User: A tryptophan, the only one in its chain, lies among the hydrophobic strand residues of a site on the Wzt C-terminal domain-containing protein from Kaistella carnis. A 65-residue minibinder covers that site.

The target: MCAKCTTGLNELIIACGFTDKYENKIVSWVSDEMPFNVSANNKIILEVPQFNLRAENYYFTYQISHKTTSPKDFCDVLHNAASITVIESDFFNVGRKIRPGSSLLLDASFK

The starting binder: PPSMEVDPASGLSSLRVRGSEALGVDPEITMSARRDSRGRLHQRLRARFEFDLEYLRRRRRRRRQ

This is the structural model for those sequences.
């Protein structure tokens, strides 16, 4: 398994995301679904410029595979690798904290 | 498992995630926040997967023997 994943970073597929405590996926990203430009010899970086969450506990998961995302090509799968607790905030700057919940918080307006 | 608290109003939080020994990977999650020109909070996520290439090369050599 692990020897297959040492041929180079450009052949790896990174899948990662966040779940709630019941393992329901809130958001995920997979590196073979988007432009993938390795900027360094030893690291792969995901940037999410706007990633807002309602207050809740979220659990980070990731999966690294070689060439495909089929289970036979998995090199590393770590469920619940870390957790974050997002606390309430006044996201829209109106003097009111956003209600909690297990969800993304998107920029929006009522008119 | 490692954990952190994220306050969207208070700048930078980062958390090192313990990876698998099989790949020599060392993930790190960083959350940061800023307010835009309308005063809205924007959280940014950065996930960095850093690989120990020397460890991976050593494992490849051992398996070829």
């Amino acid at each position: 398994m692990c020897a297959k994943c040492t041929t180079g970073l450009n052949e790896l597929i990174i899948a990662c995301g966040f779940t709630d405590k019941y393992e329901n996926k809130i958001v995920s990203w997979v590196s073979d679904e988007m432009p993938f430009n390795v900027s360094a010899n030893n690291k792969i970086i995901l940037e999410v410029p706007q990633f807002n969450l309602r207050a809740e506990n979220y659990y980070f998961t990731y999966q690294i595979s070689h060439k495909t995302t089929s289970p036979k090509d998995f090199c590393d799968v770590l469920h619940n690798a870390a957790s974050i607790t997002v606390i309430e905030s006044d996201f829209f700057n109106v003097g009111r904290k956003i209600r909690p919940g297990s969800s993304l918080l998107l920029d929006a307006s009522f008119k | 498992p490692p954990s952190m608290e994220v306050d969207p109003a208070s700048g930078l939080s980062s958390l090192r995630v313990r990876g698998s020994e099989a790949l020599g990977v060392d993930p790190e999650i960083t959350m940061s926040a800023r307010r835009d020109s309308r005063g809205r909070l924007h959280q940014r996520l950065r996930a960095r997967f850093e690989f120990d290439l020397e460890y991976l090369r050593r494992r490849r050599r051992r398996r070829r023997q």

How do they meet?

Advisor: Two binder strands pair with target strands, and the binder's L45 rests against that tryptophan, W29. All structures and changes in binding here are computed, not measured.

User: Relative to the start, is the binder variant E50→R/L53→H/R60→L predicted to be tighter or looser?

Advisor: Neither, so the start remains the running best. R50 brings a like charge near the target's K43, and H53 leaves the target's N41 and N42. L60 trades hydrogen bonds to the target's T6 for contact with G8 and H66, which may compensate.

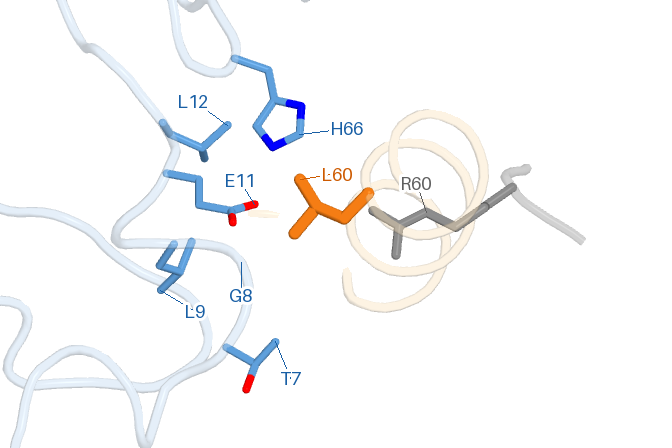
R60→L near the target's G8 and H66, with the old binder overlaid on the new pose, the old side chain gray, the new one orange and target residues blue. Each close-up shows one of several predicted models, with close polar atoms joined by dashes; the description keeps to bonds found in a majority of the models.

User: How does E5→V fare?

Advisor: Better in the prediction, and it becomes the running best. The glutamate lay against the target's I87, whereas valine only grazes T85 and I87. Valine's preference for strands may steady this pairing segment, and the binder's R18 also gains contacts with the target's Y62 and L78.

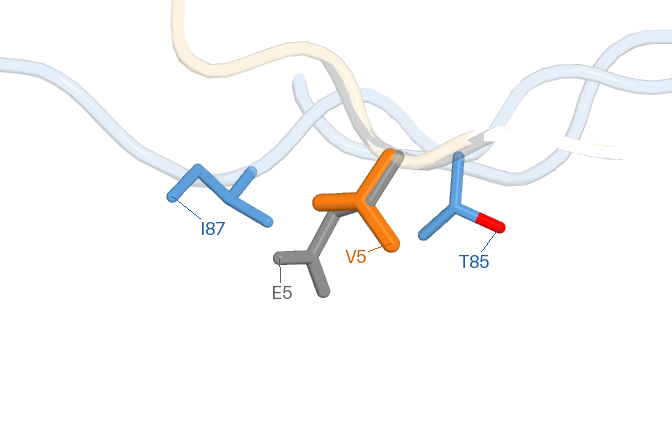
E5→V beside the target's T85 and I87.

User: Is P8→I/L41→Y/E50→D expected to bind worse?

Advisor: Yes, far worse. P8 sat against the target's V86, I87 and S89, and isoleucine holds none of them. Y41 keeps the target's F91 and adds S89, while D50 stays against its K43. Losing the proline is a plausible cause, though it is not isolated.

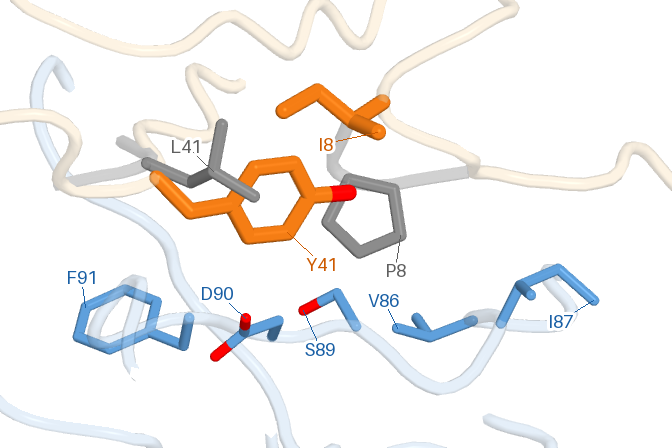
P8→I and L41→Y near the target's V86, I87, S89 and F91.

User: Is F51→E predicted to be tighter or looser?

Advisor: Far looser. Glutamate keeps the backbone hydrogen bond to the target's N42 and still touches L9, but loses the ring's contacts with L12, I44 and I64. A charge probably sits poorly among these aliphatic side chains.

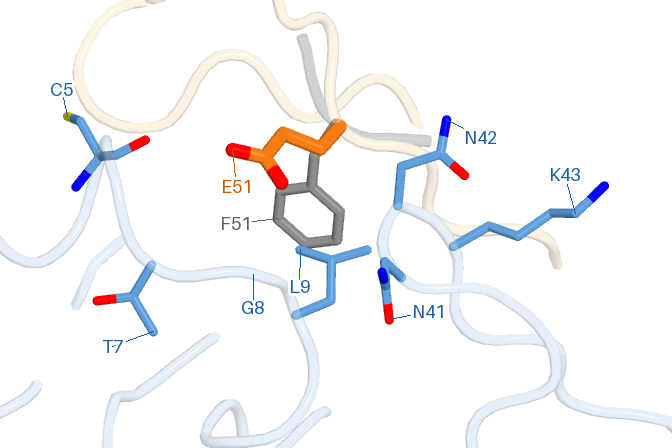
F51→E near the target's L9 and N42.

User: How does M4→Q/L41→M/R48→W compare with the running best?

Advisor: It is predicted to fare worse. Q4 retains the backbone bonds to the target's S83 and T85 but gives up methionine's contact with I84. M41 and W48 keep their predecessors' partners, so that lost hydrophobic contact is a reasonable suspect.

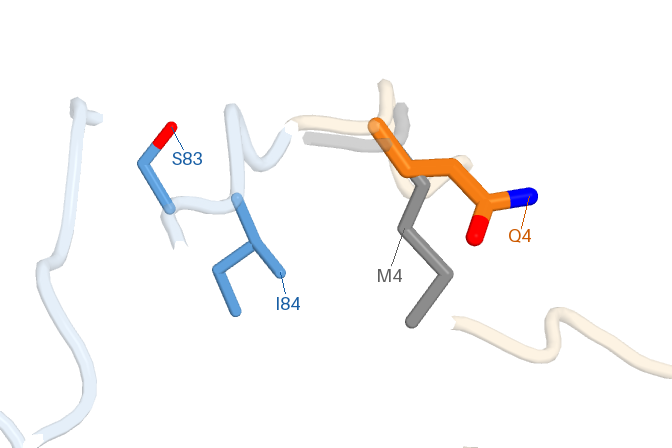
M4→Q beside the target's S83 and I84.

User: Will S20→Q/L41→I/Q43→M bind worse?

Advisor: Yes, by prediction. S20 hydrogen-bonded to the target's Y62 and D76, while glutamine only leans on L78. I41 adds a backbone bond to the target's N52, and M43 adds contact with N52 and F91. Those gains may not repay the loss of serine's bonds.

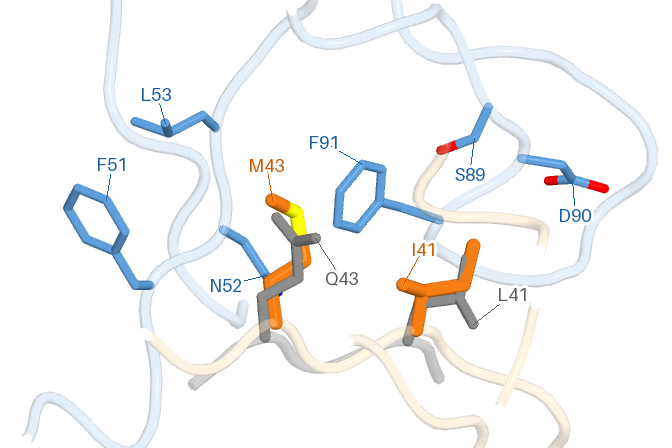
L41→I and Q43→M near the target's N52 and F91.

User: Is A47→I tighter or looser?

Advisor: Looser, as modelled. Isoleucine keeps alanine's hold on the target's L46 and reaches F60, but the binder's V17 and R18 lose their contacts with the target's Y62. The extra bulk may push that loop away.

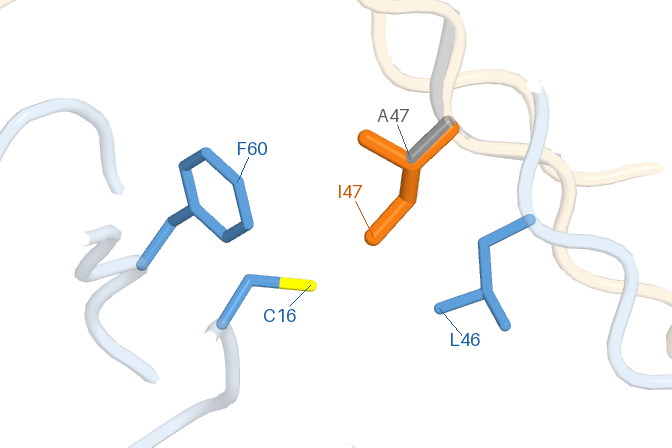
A47→I beside the target's L46 and F60.

User: How does P2→H/F49→W/E50→R fare?

Advisor: Worse, in the prediction. H2 adds contact with the target's A82, and R50 puts a positive charge by its K43. W49 exchanges contact with the target's I44 for L46 and F60, while the binder's V17 and R18 lose the target's Y62. Crowding by the larger ring is one possible reason.

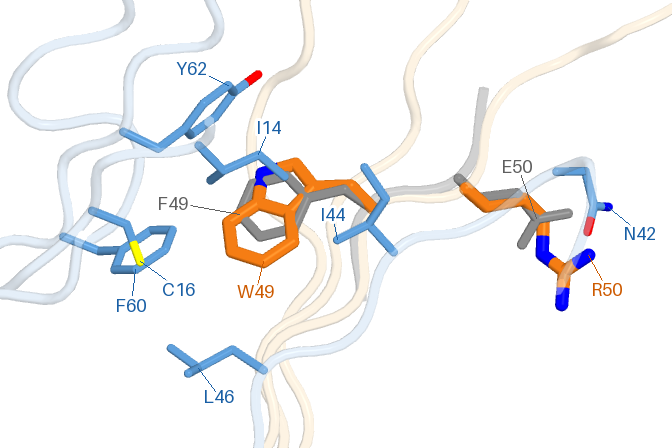
F49→W and E50→R near the target's I14, C16, L46, F60 and Y62.

User: Is G19→P/L41→I/R59→L going to bind worse?

Advisor: No, it is predicted to bind better and becomes the running best. R59 had no steady partner, whereas L59 meets the target's F74, as the binder's L23 now does too. I41 keeps leucine's hold on the target's F91. P19 hardly touches the target, like the glycine before it, but may stiffen the loop. No one substitution can take the credit.

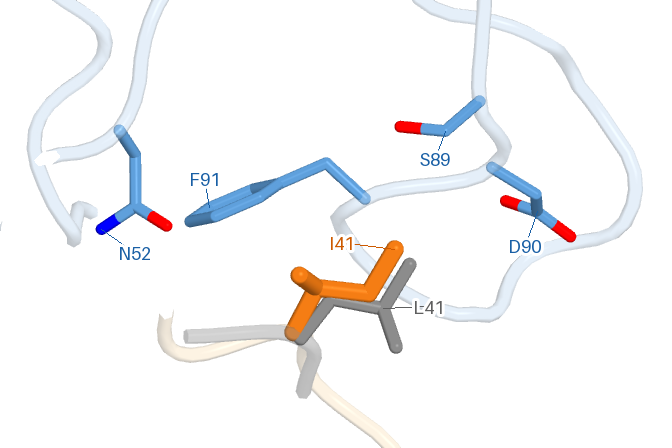
L41→I near the target's N52 and F91.

User: Is E21→G/A47→V/L56→M predicted to be tighter or looser?

Advisor: Looser. L56 rested on the target's F74, but methionine merely brushes C5 and L9. V47 adds contact with the target's F60. Position 21 has no steady partner either way, although glycine could loosen the loop.

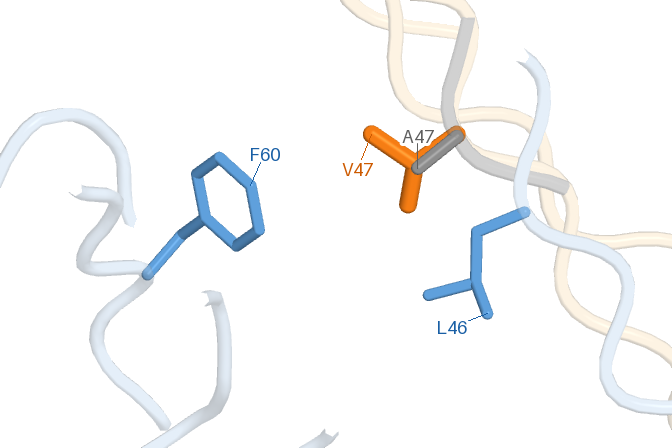
A47→V beside the target's L46 and F60.

User: How does A47→V fare alone?

Advisor: About equally in the prediction, so it is not kept. Valine retains the target's L46 and adds F60, apparently fitting where isoleucine is too large. That points to E21→G, L56→M or both in the previous variant's decline.

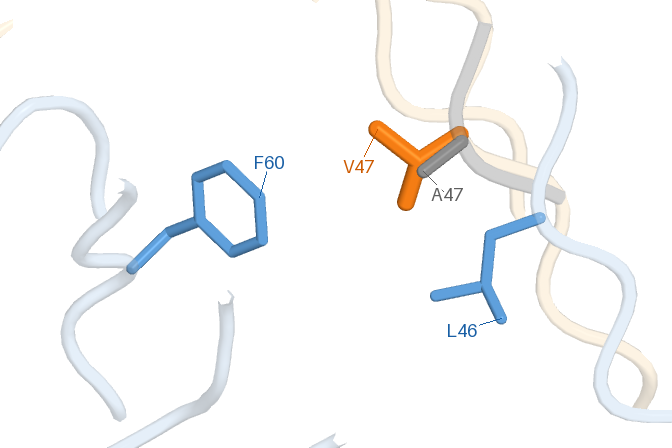
A47→V alone, with the target's L46 and F60.

User: Is R38→H expected to bind worse?

Advisor: No, about equally, and the arginine stays. Both residues bond to the target's N93 through their backbone, which probably makes the side chain less important.

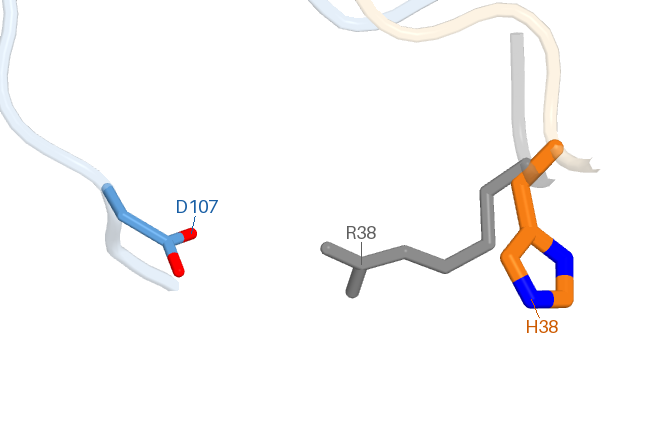
R38→H near the target's D107.

User: Is Q43→M tighter or looser by itself?

Advisor: Neither; its predicted affinity is about that of the running best, which stands. Methionine preserves the backbone bonds to the target's F51 and N52 and adds contact with both and with F91, to no evident benefit.

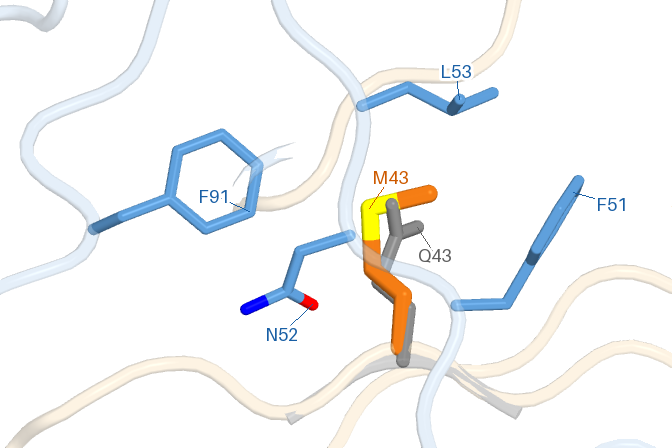
Q43→M among the target's F51, N52 and F91.

User: How does D7→E fare?

Advisor: About equally, as computed, so D7 remains. The longer acid has only a glancing contact with the target's I87, but the binder's V5 now meets that residue, perhaps making up the difference.

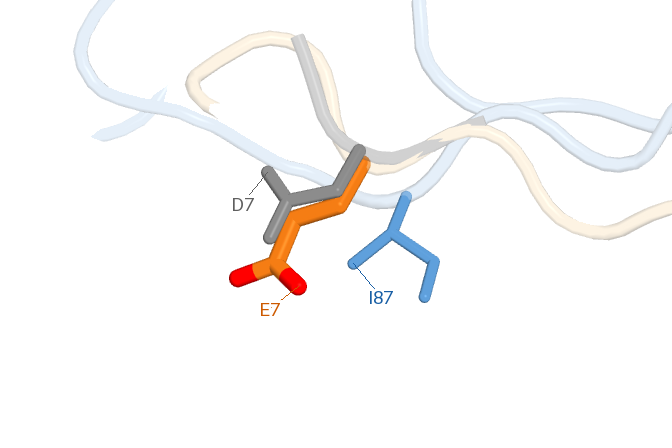
D7→E beside the target's I87.

User: Will L45→Y/F49→W/L53→Y bind worse?

Advisor: Yes, by prediction. Y45 keeps leucine's partners, including the target's W29, and W49 adds the target's I44 and L46. Y53 loses the target's T7, N41 and N42. Either that loss or crowding by the bigger rings could be responsible.

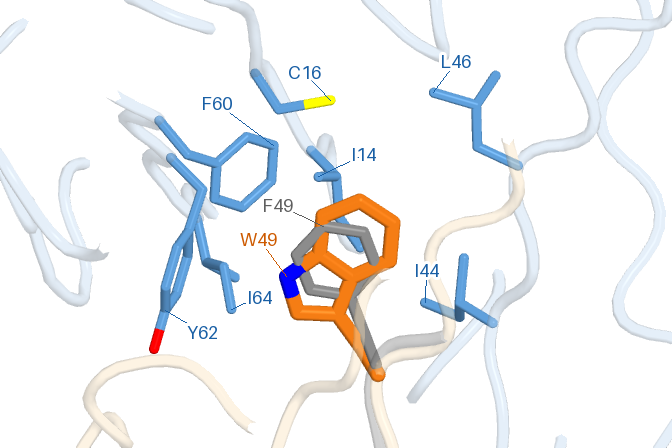
F49→W among the target's I14, C16, I44, L46 and Y62.

User: Is P8→W/P19→M/P27→I predicted to be tighter or looser?

Advisor: Far looser. W8 keeps only the target's S89, losing V86 and I87. M19 has no steady contact, and I27 stays on the target's Y62. Replacing P8 again accompanies a large drop, but removing the other prolines could also relax the binder's shape.

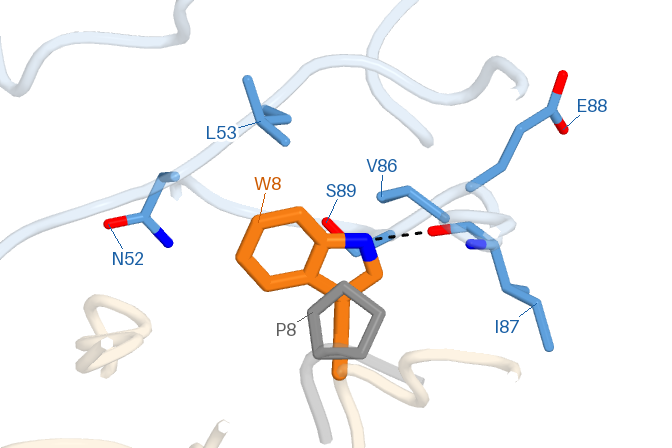
P8→W near the target's V86, I87 and S89.

User: How does R18→P fare?

Advisor: Worse, as modelled. R18 lay against the target's L78 and A81 and hydrogen-bonded to Y62, H79, N80 and A81. Proline just grazes the target's A81. With neither a backbone NH nor a long polar side chain, it cannot rebuild that network.

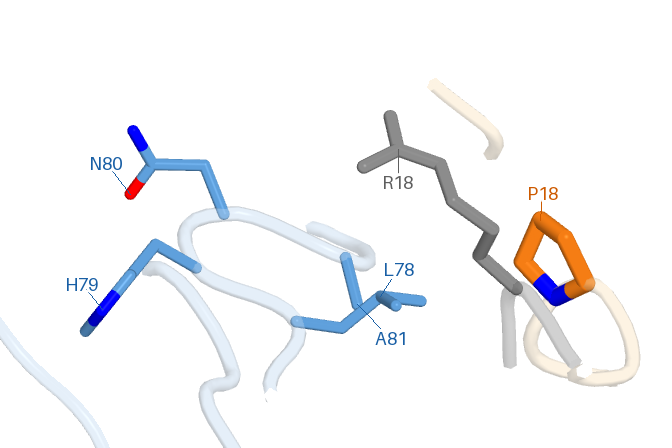
R18→P beside the target's L78, H79, N80 and A81.

User: Is D7→L/L45→F/E50→D expected to bind worse?

Advisor: Yes, worse. L7 has less contact with the target's I87, and D50, like the glutamate, scarcely meets the target. F45 adds the target's F60, but the binder's I29 loses the target's F18. The ring may displace its neighbour, though the contacts do not settle the cause.

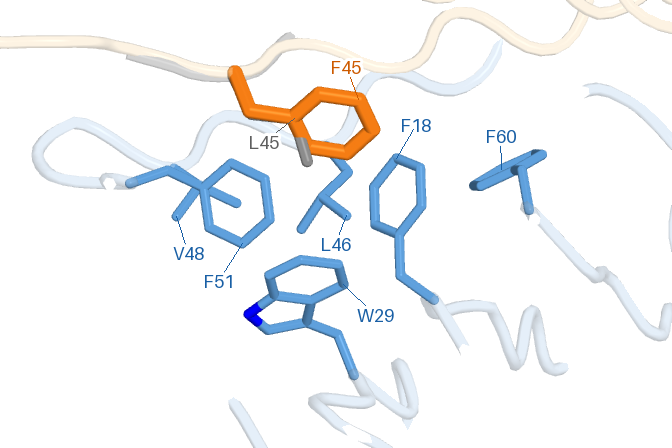
L45→F among the target's F18, W29, V48, F51 and F60.

User: Is V17→T/R35→N/F49→L tighter or looser?

Advisor: Far looser, in the prediction. T17 keeps the target's A82 but loses F60, Y62 and A81, and L49 keeps the target's I14 but loses C16 and Y62. N35 gives up only faint contacts. A more polar residue at 17 and a smaller one at 49 probably leave this hydrophobic surface poorly covered.

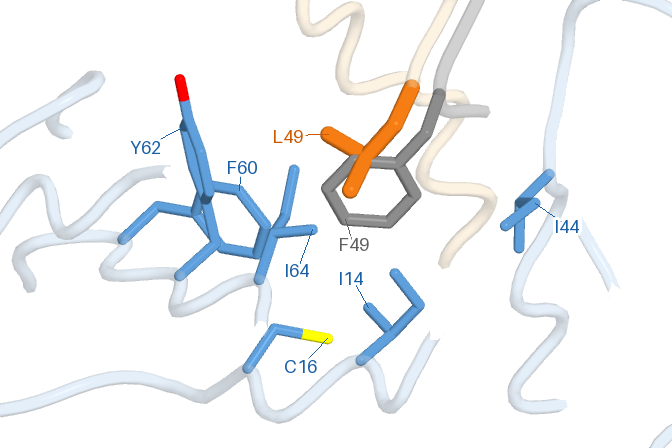
F49→L near the target's I14, C16 and Y62.

User: Which design comes out best overall?

Advisor: The one carrying E5→V/G19→P/L41→I/R59→L. It is predicted to bind far better than the start, with a confidently modelled interface.

Its sequence: PPSMVVDPASGLSSLRVRPSEALGVDPEITMSARRDSRGRIHQRLRARFEFDLEYLRRLRRRRRQ

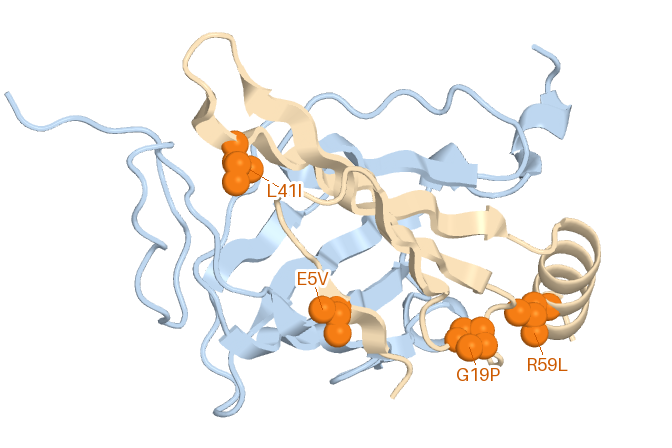
The final complex, with the target pale blue, the binder pale orange and the side chains that differ from the start as orange spheres.

User: What does this target want from a binder?

Advisor: The predictions favor backbone pairing along the target's N42 to V48 and S83 to I87, supported by closely fitted hydrophobic side chains. The clearest single-substitution evidence supports the binder's F51 among the target's L9, L12, I44 and I64, its R18 bonding to the target's H79 to A81, and a small residue at binder position 47. Valine is also favored over glutamate at binder position 5.

Combined variants suggest keeping the binder's M4 and P8 along the target's I84 to S89, V17 and F49 at the target's Y62, and L45 at the target's W29. They also favor the binder's S20 bonding to the target's D76, and leucines at 56 and 59 against the target's F74.

Binder positions 7, 38 and 43 tolerate the alternatives tried. The predictions argue against a charge at 51, proline at 18 and isoleucine at 47 and, less certainly, against replacing P8 or enlarging 45 and 49.